The target is a galectin from the carp family, Cyprinidae; galectins are sugar-binding proteins.

Target sequence: MAELSAVRHELVSIFIMKSAAETSLSAVPFCGGIRGAMRPGKKITIMGVVNADPDSFDISLTCGCGDVALDMCVRFEDREILRNACVSDSWGEEERSIPYFPFIAEQPFRLEIHCDHPRFRVLVDGHQLFDFYHRVTPLTAIDSIQISGSLTITKLN

Starting minibinder, 72 residues: NLPPLEFASNEDRFEFFQFIINAHRDPKIRRGFSKETKRELRSYLRELLREGLSVSEAKKKYKAYVEEKANQ

A model of the two together, with the target as the first chain:
């Protein structure tokens, strides 16, 4: 009997901490606070449009202590997506395996970060792109999301 | 168990994370220093912030420290 929470994730509540235009979510760099806990059963959905002639963009989950729980760096020239974490001033092993590179210049995308018990699952346009096993504990330390680079945000929650 | 960093503003907080992420990917730092030295550089930046420096001032001192380490 599978838990419905494993199939159905709840959106986190995100509030604006920093945006290039205070009244617009479309502007990067963007920083949003996460209300409540980033824990198993929660997800974040990012809808955006890739810029023309993109070079790279970053999506990072960050902690008030100064740790980075997950940084994903999308690089267009190499068609790579680099993931790492910084815990107690130490960056870990970089992960880059993906089944495909889903980001296309000038095209919209829907990116979801699902928090499960052992790992984040990241999907783009409904297809699994990668897993990232948790390196930061407790997950409640994760309190913000930062987005910057060659994209425009159209929805974030 | 290090205490949480305290930032003067959301702008400082964003600037801090952008800086440490970009520094991690900087080829001059990645290839120019041992793993231990790179950890020391990151720790130095966080210590400056805990001492009460702004992110802008801490970045300046960090860059000078990196140059010092590179030149011995």

The site spans strands bearing target Asp58, Val68, Asp71, Asp143 and Gln146, and loops bearing Pro29, Gly64, Asp89 and Trp91. The binder meets it mainly with helices 1 and 3 and its opening loop.

All structures and outcomes here are predictions, with no experimental measurements behind them. Each trial mutates the working design, the best binder so far, and is compared with it.

## Trial 1

Problem: What do histidine 24 to aspartate and arginine 42 to histidine do to binding?

Solution: They greatly weaken predicted binding, leaving no reliable pose. Binder His24 hydrogen-bonds to target Asn84, binder Arg42 to the backbone of target Asp89, and both lie against target Trp91. Shorter side chains may cover that ring poorly, though neither mutation is isolated.

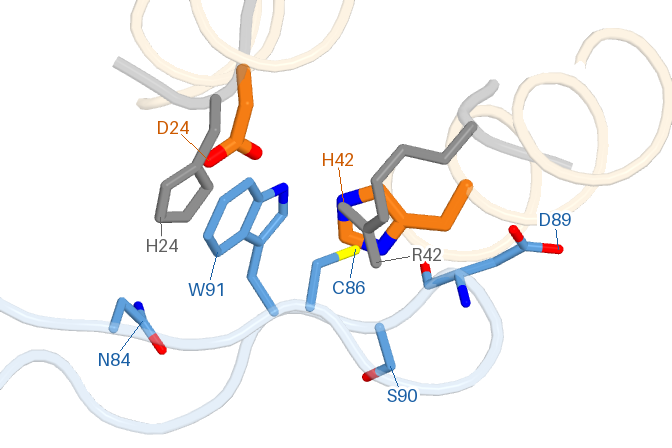
Histidine 24 to aspartate and arginine 42 to histidine, overlaid near target Asp89 and Trp91, with old side chains gray, new ones orange and target residues blue. Dashes in these pictures mark polar contacts in a single prediction; the description keeps to bonds found in a majority of the models.

## Trial 2

Problem: What do leucine 2 to phenylalanine, phenylalanine 7 to tryptophan and phenylalanine 14 to asparagine do to the complex's strength?

Solution: They weaken the modelled complex greatly and change the pose. The enlarged loop residues reach target Ile14 and Phe15, while binder position 14 trades target Lys18 and Gln146 for Val28 and Gly149. New contacts need not mean a better fit.

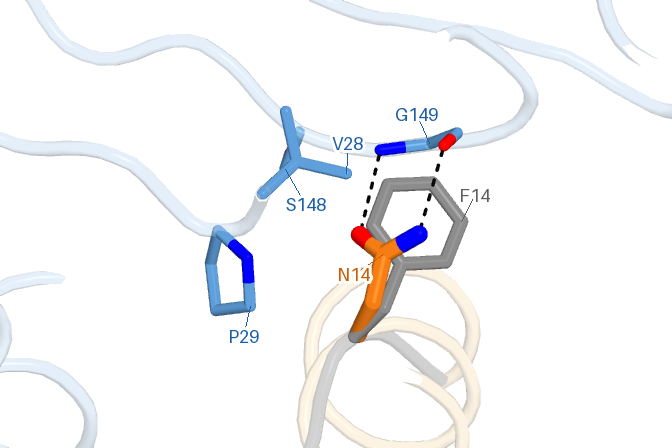
Phenylalanine 14 to asparagine, overlaid near target Val28, Pro29 and Gly149.

## Trial 3

Problem: With phenylalanine 14 to glutamine, isoleucine 20 to valine and arginine 46 to threonine, would binding suffer?

Solution: Yes, predicted binding suffers badly, and placement becomes uncertain. Binder Ile20 only grazes the target, so likelier causes are losing the ring against target Pro29 or binder Arg46's salt bridge to target Asp89.

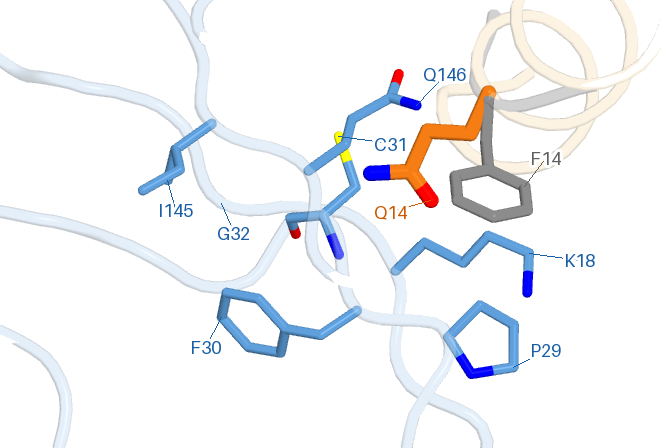
Phenylalanine 14 to glutamine, overlaid near target Pro29 and Gln146.

## Trial 4

Problem: How does a variant with glutamate 11 to glutamine, arginine 13 to serine and arginine 30 to asparagine fare?

Solution: It is predicted to fare far worse, without a dependable pose. Binder Glu11 rests on target Lys18, and binder Arg30 is peripheral. Binder Arg13 pairs with target Asp143, a salt bridge serine cannot make, which may explain the drop.

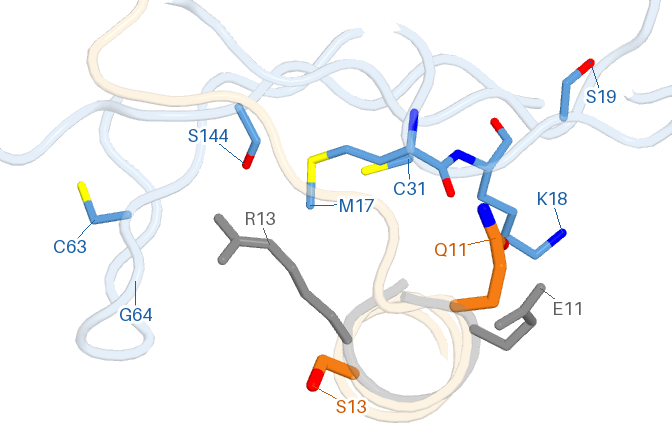
Arginine 13 to serine and glutamate 11 to glutamine, overlaid near target Lys18 and Ser144.

## Trial 5

Problem: Do asparagine 10 to glutamate and phenylalanine 14 to glutamate weaken binding?

Solution: Yes, predicted binding falls sharply, and no convincing pose emerges. Acids replace an amide bonded to the backbone of target Met17 and a ring against target Pro29, where burying charge is probably costly.

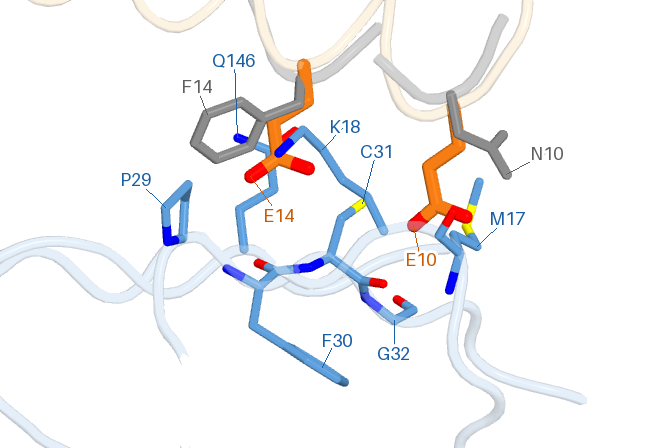
Asparagine 10 and phenylalanine 14 to glutamate, overlaid near target Met17 and Pro29.

## Trial 6

Problem: Do asparagine 10 to aspartate, arginine 13 to asparagine and arginine 42 to aspartate push affinity up or down?

Solution: Far down, by prediction, with the pose unresolved. The binder loses arginines facing target Asp143 and Asp89 while gaining acids, plausibly a poor match for this acidic surface.

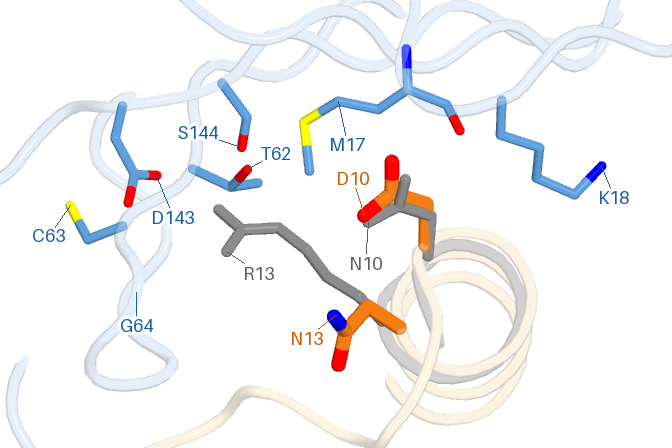
Arginine 13 to asparagine and asparagine 10 to aspartate, overlaid near target Met17 and Asp143.

## Trial 7

Problem: What do arginine 13 to lysine, phenylalanine 14 to leucine and phenylalanine 17 to methionine do to binding?

Solution: They greatly weaken computed binding, and no trustworthy pose remains. Binder Phe17 covers target Thr62, Gly66, Val68 and Gln146. Charge and hydrophobicity are preserved, so shape, perhaps that of the flat rings, seems important.

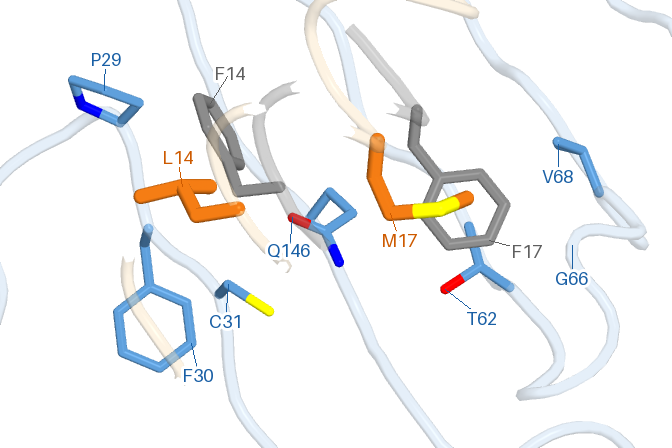
Phenylalanine 17 to methionine and phenylalanine 14 to leucine, near target Pro29, Val68 and Gln146.

## Trial 8

Problem: What do proline 4 to glutamine and arginine 31 to glutamate do to the complex's strength?

Solution: They strengthen the modelled complex, and both enter the working design. In the binder's opening loop, Pro4 only skims the target, whereas Gln4 lies against target Gly64 and hydrogen-bonds to the Cys65 backbone. Binder Glu31 makes no lasting contact, but binder Arg39 now meets target Asp89. Either mutation could contribute.

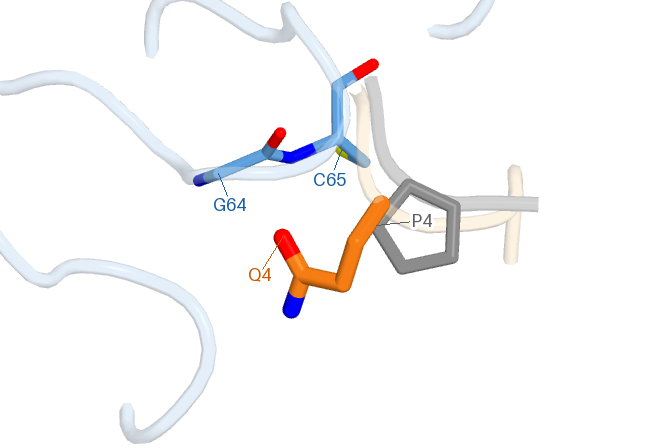
Proline 4 to glutamine, near target Gly64 and Cys65.

## Trial 9

Problem: With leucine 2 to tyrosine and arginine 46 to lysine, would binding suffer?

Solution: No, predicted binding holds steady; neither is kept. Binder Tyr2 exchanges contact with target Cys65 for a hydrogen bond to Ser88. Binder Lys46 loses a bond to the target backbone but still pairs with target Asp89, suggesting that either positive side chain serves.

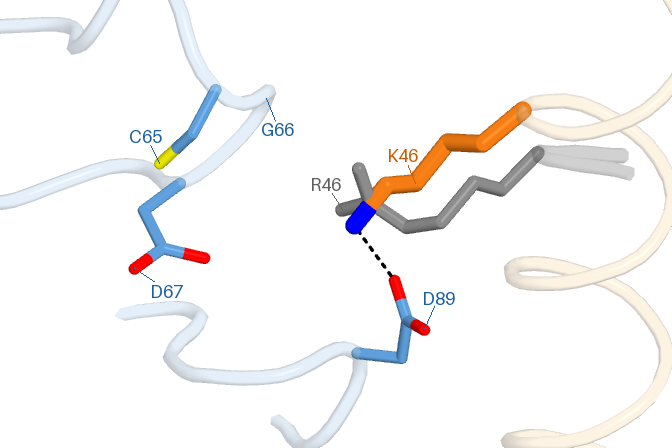
Arginine 46 to lysine, near target Cys65 and Asp89.

## Trial 10

Problem: How does a variant with glutamine 4 to serine, phenylalanine 14 to tyrosine and histidine 24 to isoleucine fare?

Solution: It is predicted to fare far worse, with no settled pose. The original residues touch target Gly64, Pro29 and Trp91, respectively. Shorter reach, an added hydroxyl or a lost ring could each be responsible.

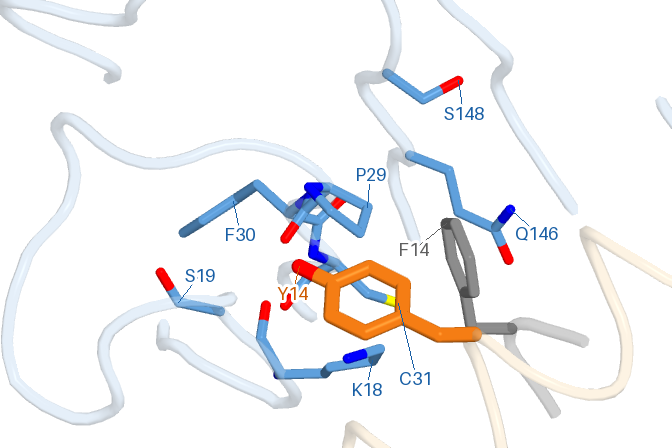
Phenylalanine 14 to tyrosine, overlaid near target Pro29 and Gln146.

## Trial 11

Problem: Do arginine 13 to lysine and arginine 30 to methionine weaken binding?

Solution: Yes, predicted binding drops steeply. The pose shifts, binder position 13 loses target Asp143 and Ser144, and binder Gln4, Asn10 and Arg46 also lose contacts. Lysine preserves charge, while methionine removes one near target Glu94, so lysine alone cannot be blamed.

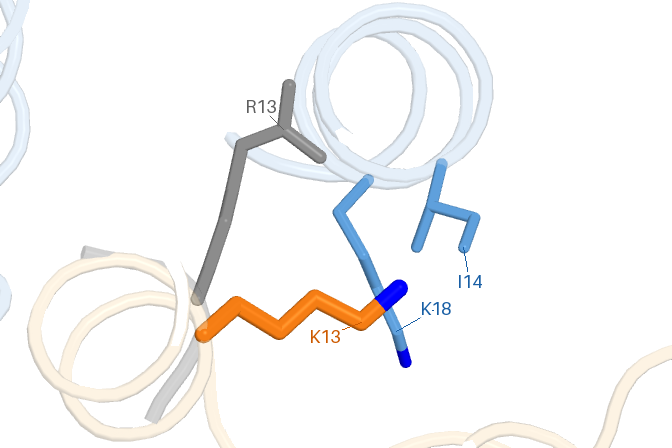
Arginine 13 to lysine, overlaid near target Ile14 and Lys18.

## Trial 12

Problem: Do leucine 2 to methionine, arginine 13 to methionine and arginine 30 to phenylalanine push affinity up or down?

Solution: Computed affinity goes far down, and the binder cannot be placed reliably. Uncharged side chains replace the arginines near target Asp143 and Glu94, probably sacrificing electrostatic attraction.

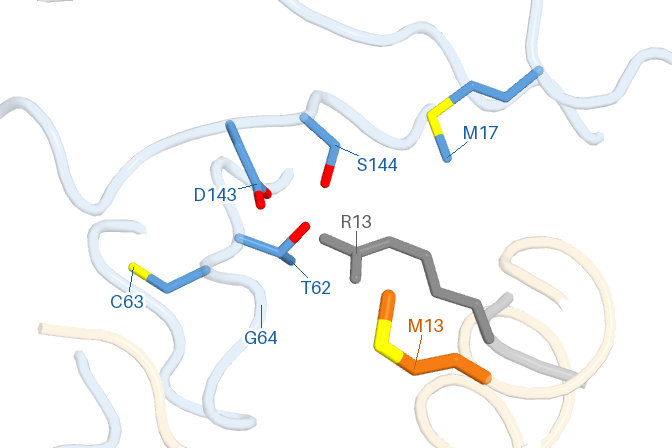
Arginine 13 to methionine, overlaid near target Asp143 and Ser144.

## Trial 13

Problem: What do asparagine 10 to glutamine and arginine 42 to glycine do to binding?

Solution: They strengthen predicted binding, and both are kept. Binder position 10 still touches target Met17. Glycine gives up arginine's hold on target Asp89 and Trp91, but binder Arg39 gains target Ser90, and binder Ser43 hydrogen-bonds to target Asp89. Removing bulk may let helix 3 settle against this loop.

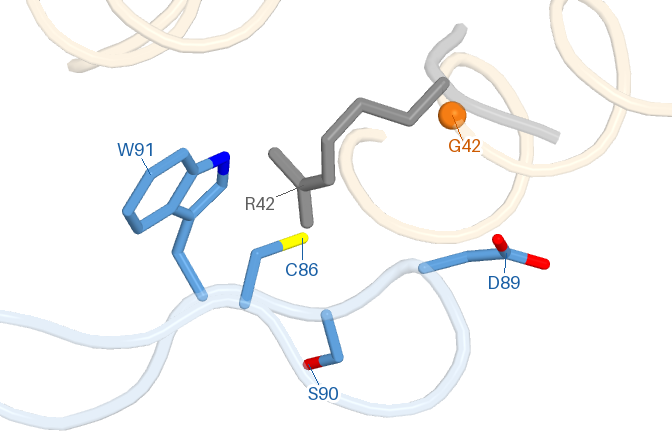
Arginine 42 to glycine, near target Asp89, Ser90 and Trp91.

## Trial 14

Problem: What do phenylalanine 16 to tyrosine, arginine 39 to lysine and leucine 49 to valine do to the complex's strength?

Solution: They strengthen the modelled complex, and all carry forward. Binder Lys39 adds a hydrogen bond to the backbone of target Ser88. Elsewhere on the binder, Tyr16 only brushes the target, Val49 has no stable contact, and Gln4 and Arg46 lose bonds to the target backbone. The contacts do not fully explain the gain.

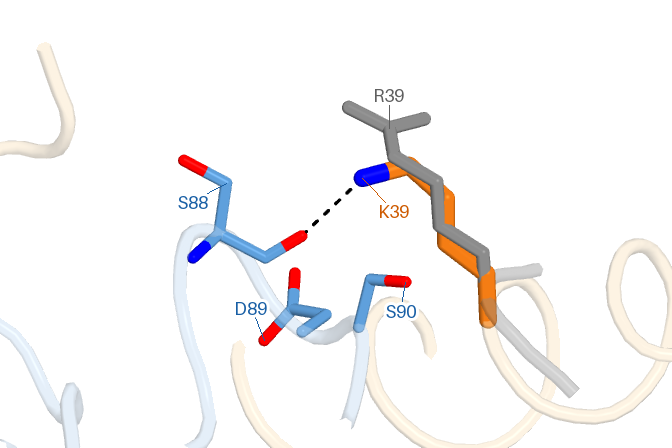
Arginine 39 to lysine, near target Ser88, Asp89 and Ser90.

## Trial 15

Problem: With leucine 2 to lysine and lysine 35 to methionine, would binding suffer?

Solution: No, it is expected to hold steady; neither is kept. Binder Lys2 gains a salt bridge to target Asp67 and a hydrogen bond to Ser88, perhaps offset as binder Lys39 loses contacts with target Ser88 and Ser90. Binder Met35 finds no lasting partner.

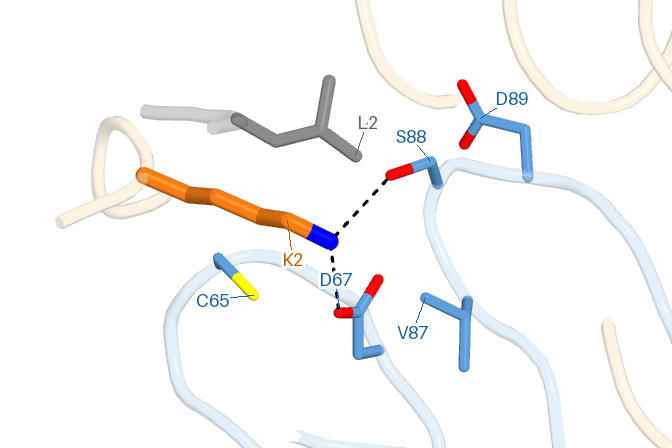
Leucine 2 to lysine, near target Asp67 and Ser88.

## Trial 16

Problem: How does a variant with leucine 2 to tyrosine and leucine 5 to isoleucine fare?

Solution: About equally, by prediction, so the working design stays. Binder Tyr2 keeps target Ser88 but loses Cys65. Binder Ile5 retains the hydrogen bond to target Gly64, presumably because it joins backbone to backbone.

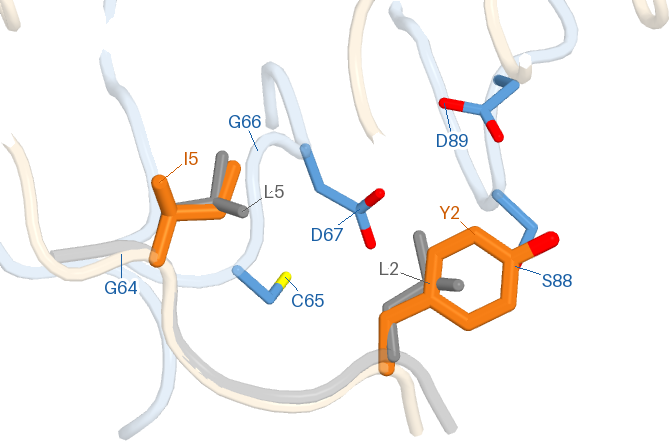
Leucine 2 to tyrosine and leucine 5 to isoleucine, near target Gly64, Cys65 and Ser88.

## Trial 17

Problem: Do glutamine 18 to tyrosine and serine 43 to asparagine weaken binding?

Solution: No, predicted binding looks unaffected; neither is kept. Hydrogen bonds to target Ser148 and Asp89 give way to packing against the same residues, which may compensate.

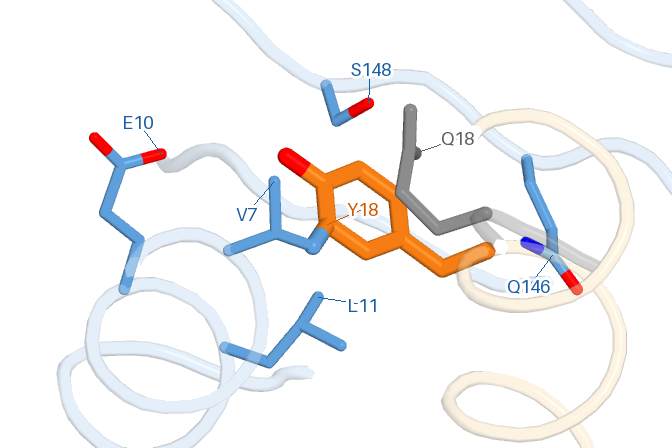
Glutamine 18 to tyrosine, near target Gln146 and Ser148.

## Trial 18

Problem: Do glutamine 4 to leucine and arginine 13 to lysine push affinity up or down?

Solution: Neither direction, the prediction suggests, so the working design stays. Binder Leu4 still touches target Gly64. Binder Lys13 loses a hydrogen bond to target Thr62 but holds Asp143 and Ser144. Lysine is tolerated here, so the drops in trials 7 and 11 may reflect the accompanying mutations or the earlier designs.

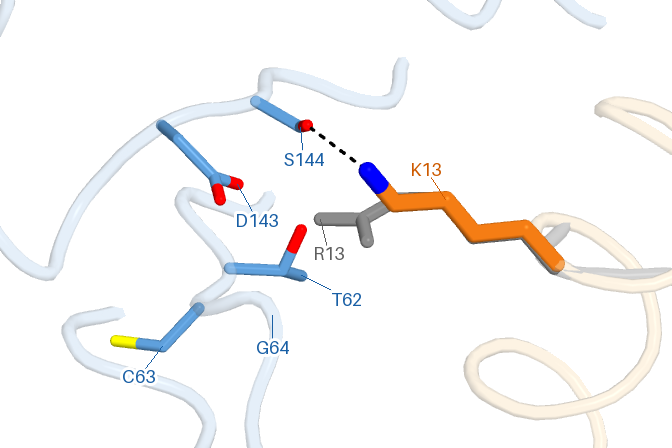
Arginine 13 to lysine, near target Thr62, Asp143 and Ser144.

## What this target wants

The best design comes from trial 14 and is predicted to bind far better than the start. It carries Gln4, Gln10, Tyr16, Glu31, Lys39, Gly42 and Val49.

Final sequence: NLPQLEFASQEDRFEYFQFIINAHRDPKIREGFSKETKKELGSYLRELVREGLSVSEAKKKYKAYVEEKANQ

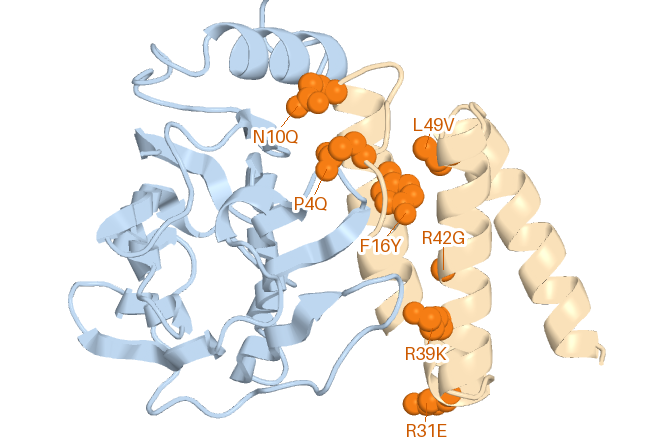
The final complex, target pale blue and binder pale orange, with side chains that differ from the start as orange spheres.

On binder helix 1, the predictions favor a positive residue at 13 facing target Asp143, and phenylalanines at 14 and 17 covering the surface around target Pro29, Val68 and Gln146. Binder Ile21 and His24 meet target Trp91, and binder Arg25 pairs with target Asp58 and Asp71, though positions 21 and 25 are untested.

Along the target's Asp89 loop, they favor binder lysine at 39, glycine at 42, a small polar residue at 43 and a positive one at 46. The binder's opening loop tolerates more variety, with position 5 keeping its backbone bond to target Gly64.

They disfavor replacing binder Phe14, His24 or Arg30, which ends up paired with target Glu94, as well as neutralizing position 13 or adding acids at the interface. Because the mutations all come in groups, each preference remains an inference.